A lone arginine stands out from a helix at this binding site, the only positively charged side chain in a patch of valines, small residues and acids. The target is a heavy metal transporter from Pseudomonadota, possibly just one domain of it, and the binder is a nanobody. Every structure and binding effect described here is calculated, with none measured.

Target sequence: MYSFNVHGIGCGTCVRKITAAINNFDDEAVVEVDVAGGVVGVDSELEPREIRRVIEDAGYAVSAGAGAAQ

Starting nanobody: QVQLQESGGGLVQAGGSLRLSCAASGRTSSLRIMGWFRQAPGKEREFVAAINWSGDSTKYVDSVKGRFTISRDNSKNTVYLEMNSLKPEDTAVYYCGATNVISIREIGRSSYLYWGQGTQVTVSS

Residues are numbered sequentially along each chain, without an antibody numbering scheme. All mutations are in the nanobody, and each candidate is built on and compared with the working design, the best so far.

## Tyrosine in CDR1

R27 packs against target D27 and E28, and holds D27 through a salt bridge and a hydrogen bond to its backbone. Is R27Y harmful or helpful?

Harmful, the prediction says. Tyrosine keeps only the packing on target E28. This acidic loop probably prefers a positive partner.

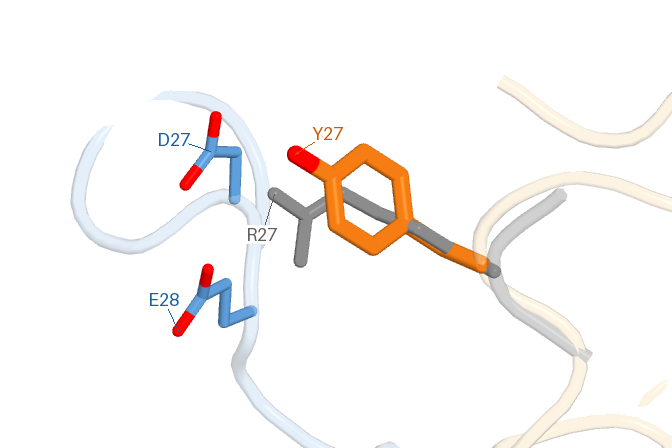
R27Y beside target D27 and E28, with the old side chain gray, the new one orange and target residues blue. Throughout, dashed lines are the polar contacts of just the one model drawn; only those that persist from model to model count as bonds in the text.

## Phenylalanine at 100

N100, in CDR3, hydrogen-bonds to target T19 and the backbone of V31, packs on V31 and E32, and pairs backbone to backbone with V33. Would ordering N100F give a better binder?

No, a far worse one is predicted. No reliable bound structure emerges. The ring cannot make asparagine's side-chain hydrogen bonds and may crowd the space between the target's helix and strand.

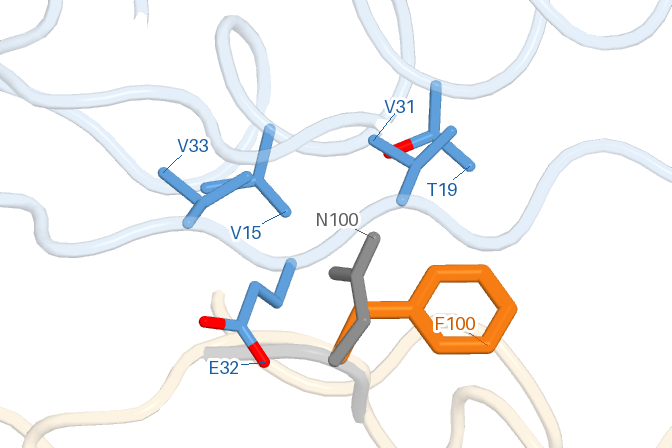
N100F laid onto the earlier pose, with target T19, V31 and V33.

## Threonine and glutamate in CDR3

I102 lies along target E32, V33 and D34, sharing a backbone hydrogen bond with V33. L113 rests on target R16 and bonds to it through its own backbone. Should I102T+L113E bind worse than the working design?

Yes, much worse by prediction, and its placement is uncertain. Both mutations make a hydrophobic contact polar, a plausible cost, though their shares cannot be separated.

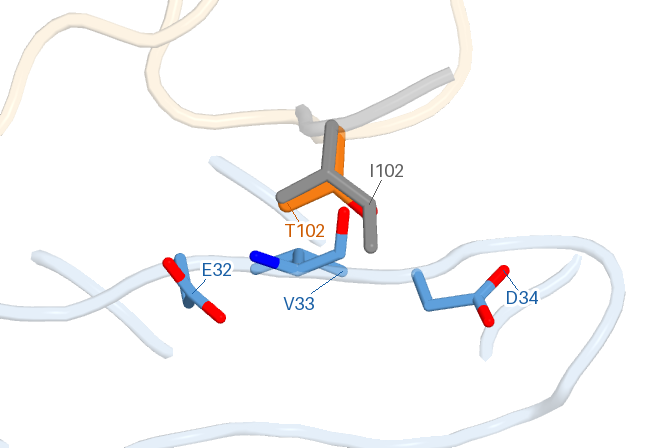
I102T laid onto the earlier pose, with target E32, V33 and D34.

## A charge reversal

R105, in CDR3, has no lasting contact with the target. Is the R105E variant a weaker or stronger partner?

Stronger, as modelled, and it becomes the working design. E105 makes no steady contact either, although binder L113 now packs on target V15. The contacts leave the gain largely unexplained; the loop may settle differently.

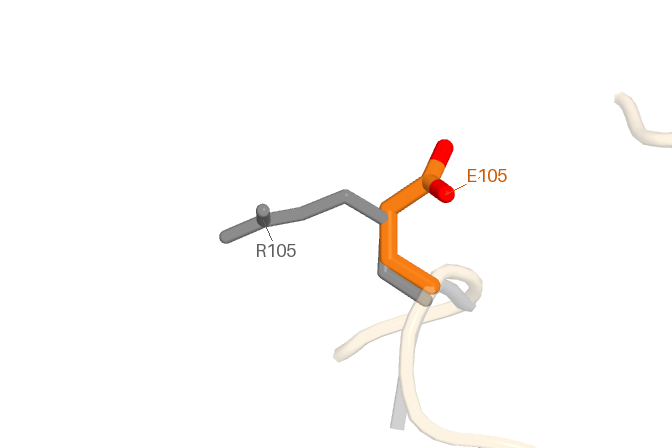
R105E, with no target residue near enough to draw.

## Changes in CDR1 and CDR3

R27 packs on target D27 and E28, and L113 on target V15, R16 and T19. S110 grazes target G12, T13 and R16, while S111 brushes G12. Is the interaction likely to be reinforced by R27P+S110R+S111Q+L113S?

No, it is predicted to be severely undermined, with no dependable pose. Proline removes the charge facing the acidic loop, serine shortens a packing side chain, and R110 could repel target R16. Any of these might be responsible.

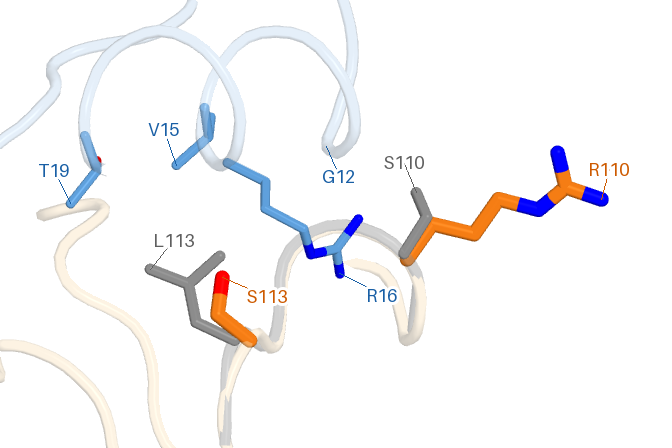
L113S+S110R laid onto the earlier pose, with target G12, V15, R16 and T19.

## Positions 106 and 108

E106 packs on target A36 and hydrogen-bonds to its backbone, but sits near the like charge of target D34. G108 has no steady contact. Does E106Y+G108T hurt or help?

It hurts, according to the calculation. Y106 packs on target V35 and A36 without the hydrogen bond, T108 skims target G12, and binder L113 leaves target V15. The loop may need glycine's flexibility, but neither mutation is tested alone.

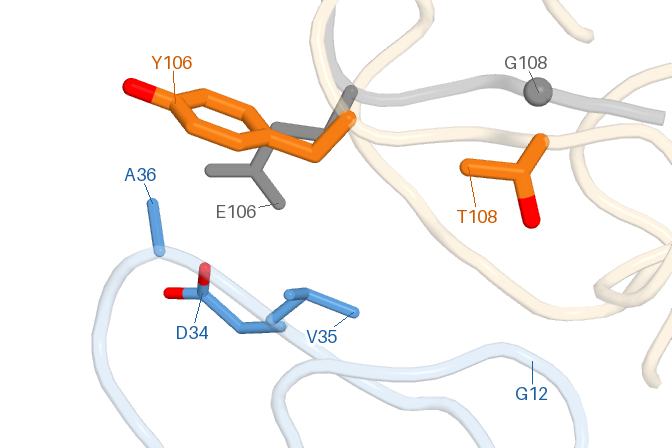
E106Y+G108T with target G12, D34, V35 and A36.

## Around the target's valines

V101 packs on target V15 and V35, and L113 on target V15, R16 and T19. S29 grazes target V30, and S110 the start of the target's helix. Would S29E+V101L+S110D+L113M be a better binder to order?

No, it is expected to bind far worse, and the complex cannot be modelled with confidence. Leucine may fit poorly between the valines, or E29 may come too near the acidic loop; the cause stays open.

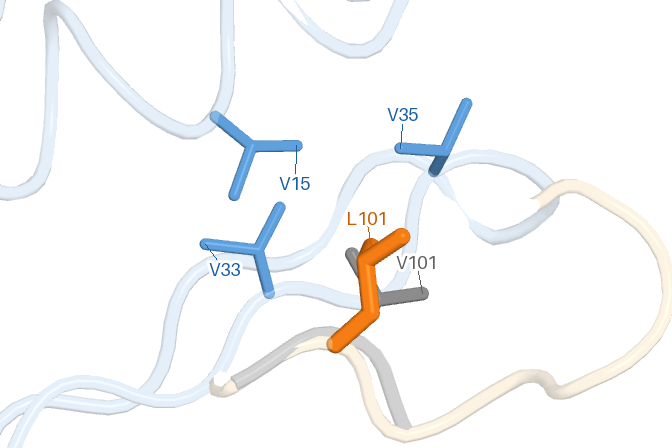
V101L with target V15, V33 and V35.

## Acids and a tyrosine

S103 and R109 have no steady contacts. E106 holds target A36 close to D34, and S110 lightly touches target G12, T13 and R16. Should we expect S103D+E106Y+R109E+S110D to bind worse?

No, it is predicted to bind better, and all its mutations are carried forward. Y106 packs on target V35 and hydrogen-bonds to the backbone of G12. D110 packs on target G12 and bonds through its backbone to R16. D103 just reaches target A36, and E109 stays clear.

Binder S111 now packs on target G12 and V15. Binder I102 loses its packing on target V33, L113 its packing on V15, and Y112 its bond to R16. An acid plausibly suits the positive surroundings of the helix's start, but credit belongs to the set. E106Y and S110D each appeared in a losing candidate, so context matters.

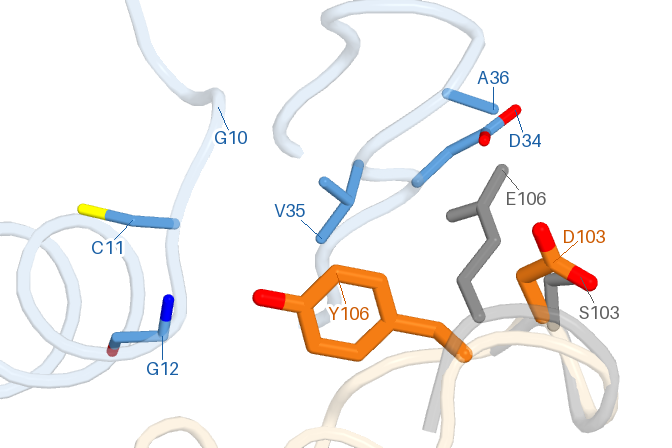
E106Y+S103D with target G12, D34, V35 and A36.

## Tyrosine at 103

D103 only brushes target A36. Is the D103Y variant a weaker or stronger partner?

Weaker, the model suggests. Tyrosine packs on target D34 and binder I102 regains target V33, but binder S111 loses target V15. The ring may draw the loop toward the strand at the helix's expense.

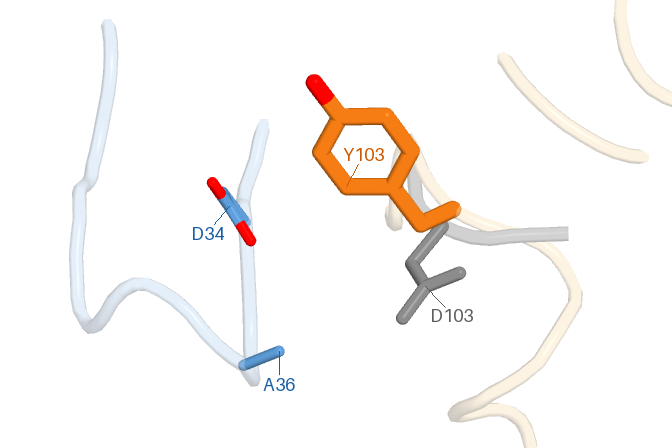
D103Y with target D34 and A36.

## Leucine at 29

S29, in CDR1, makes glancing contact with target V30. Is S29L likely to reinforce the interaction?

No, a large loss is predicted. Leucine touches target V30 just as lightly, so the contacts do not explain it. CDR1 may need a small or polar residue here to keep its shape.

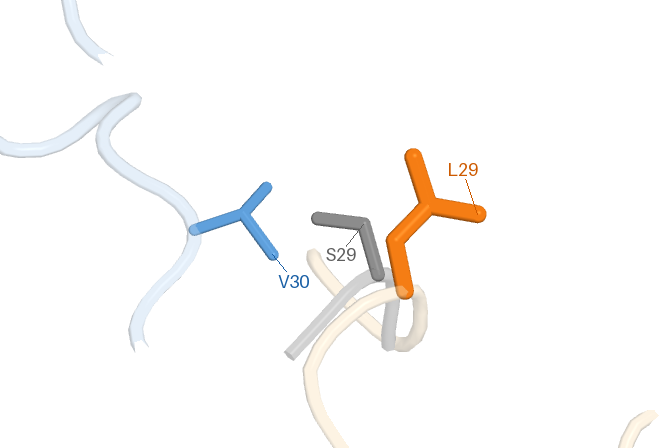
S29L with target V30.

## Rings at 106 and 111

Y106 packs on target V35 and hydrogen-bonds to the backbone of G12, while S111 packs on target G12 and V15. Is Y106F+S111Y harmful or helpful?

Helpful, by prediction, and both mutations join the working design. F106 gives up the hydrogen bond and packs on target V35 and A36. Y111 spreads across target C11, G12, V15 and V35. Binder I102 again packs on target V33, and the backbones of binder Y112 and L113 bond to target R16. The rings probably cover this nonpolar patch more fully together, though neither is isolated.

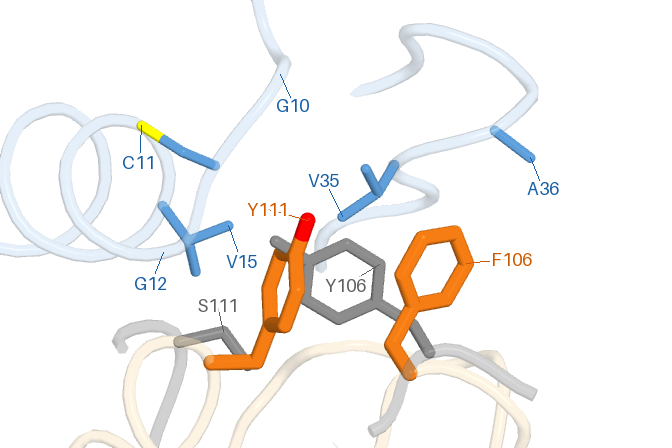
S111Y+Y106F with target C11, G12, V15, V35 and A36.

## Positions 29 and 112

S29 skims target V30, and the backbone of Y112 bonds to target R16. Would ordering S29Y+Y112R get us a better binder?

No, the prediction is far worse and gives no trustworthy pose. Bulk at 29 would echo the leucine result, and R112 might repel target R16.

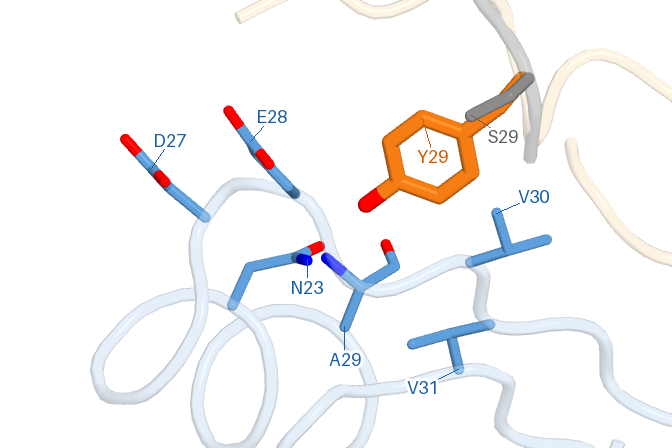
S29Y laid onto the earlier pose, with target D27, E28 and V30.

## Positions 30 and 100

S30 and N100 both hydrogen-bond to the backbone of target V31. N100 also bonds to target T19 and V33 and packs on V31 and E32. Should S30Y+N100I bind worse than the working design?

Yes, far worse in the model. Y30 packs on target V30, and I100 on target E32 and V33, keeping only the backbone pairing. Binder R27, R32 and I102 each lose some packing. The new nonpolar contacts seem a poor exchange for the bonds to target T19 and V31.

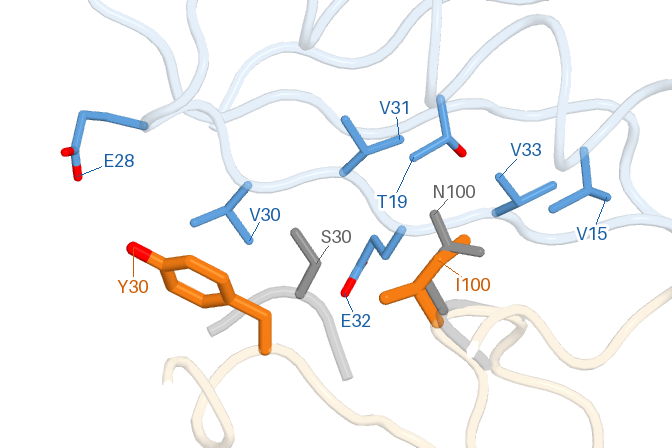
N100I+S30Y with target T19, V30, V31, E32 and V33.

## Positions 32 and 100

R32, in CDR1, packs on target E32 and forms a salt bridge with it. N100 links target T19, V31 and V33. Does R32F+N100H make a weaker or stronger partner?

Much weaker, as computed. F32 keeps the packing without the salt bridge. H100 still bonds to target V31 and V33 but merely packs on T19. Binder R27 shifts from target D27 toward E28, while binder S30 and D110 lose hydrogen bonds to target V31 and G12. Either mutation could be disturbing this polar network.

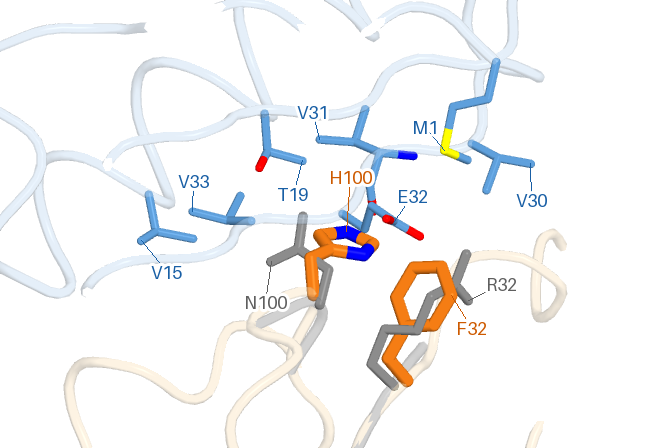
N100H+R32F with target T19, V31, E32 and V33.

## Across the interface

R27 forms salt bridges with target D27 and E28, and N100 bonds to the target's helix and strand. Y111 covers the patch around target V15, and Y112 bonds to target R16. Is R27F+N100S+Y111E+Y112F likely to reinforce binding?

No, it is predicted to weaken greatly, leaving the pose unresolved. Lost salt bridges, a shorter reach at 100 and a charge on nonpolar surface could all contribute.

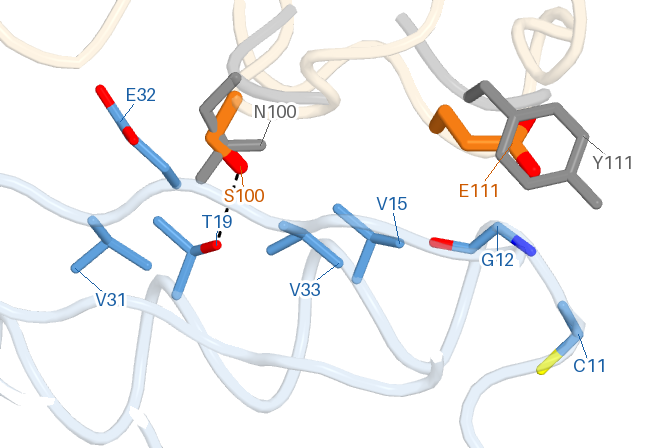
N100S+Y111E with target C11, V15, T19, V31 and V33.

## Changes in each CDR

S29 grazes target V30, R32 pairs with target E32, and D56, in CDR2, has no steady contact. Y111 packs on target C11, G12, V15 and V35. Is S29Y+R32P+D56S+Y111D harmful or helpful?

Very harmful, the prediction indicates, and no convincing complex forms. Bulk at 29, a missing salt bridge and an acid replacing the ring at 111 are all suspects.

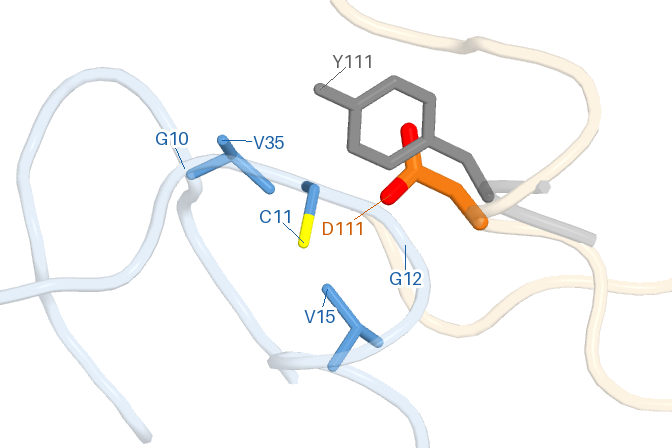
Y111D laid onto the earlier pose, with target C11, G12, V15 and V35.

## What the target wants

The best design is the one reached with Y106F+S111Y. Relative to the start it carries S103D+R105E+E106F+R109E+S110D+S111Y, and it is predicted to bind far better, with a confidently modelled interface.

Its sequence: QVQLQESGGGLVQAGGSLRLSCAASGRTSSLRIMGWFRQAPGKEREFVAAINWSGDSTKYVDSVKGRFTISRDNSKNTVYLEMNSLKPEDTAVYYCGATNVIDIEFIGEDYYLYWGQGTQVTVSS

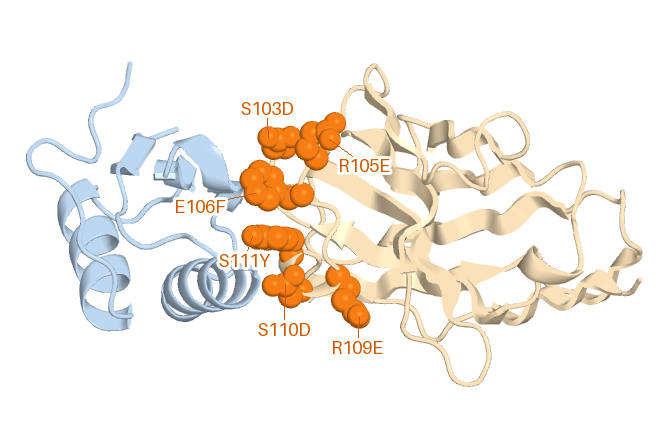
The whole complex, with the target pale blue, the binder pale orange and the changed side chains as orange spheres.

The predictions favor a polar grip on the target's strand and acidic loop. Binder R27 faces target D27 and E28, and binder R32 faces E32. Binder S30 and N100 bond to the backbone of target V31, with N100 also reaching T19. Binder N100 and I102 pair their backbones with target V33.

On the neighbouring nonpolar surface, they favor hydrophobic side chains at binder 101, 102 and 113, and rings at 106 and 111 over target C11, G12, V15, V35 and A36. Binder D110 meets target G12, and the backbones of binder 112 and 113 hold target R16. Acids at binder 103, 105 and 109 accompany predicted gains despite little contact, though only E105 is tested as a lone addition.

The clearest things to avoid, each disfavored as a single mutation, are tyrosine at binder 27 or 103, leucine at 29 and phenylalanine at 100. Every candidate that replaces binder N100, R32 or L113, or puts an acid at 111, is also predicted to bind far worse, although nearly all of that evidence comes from combined mutations.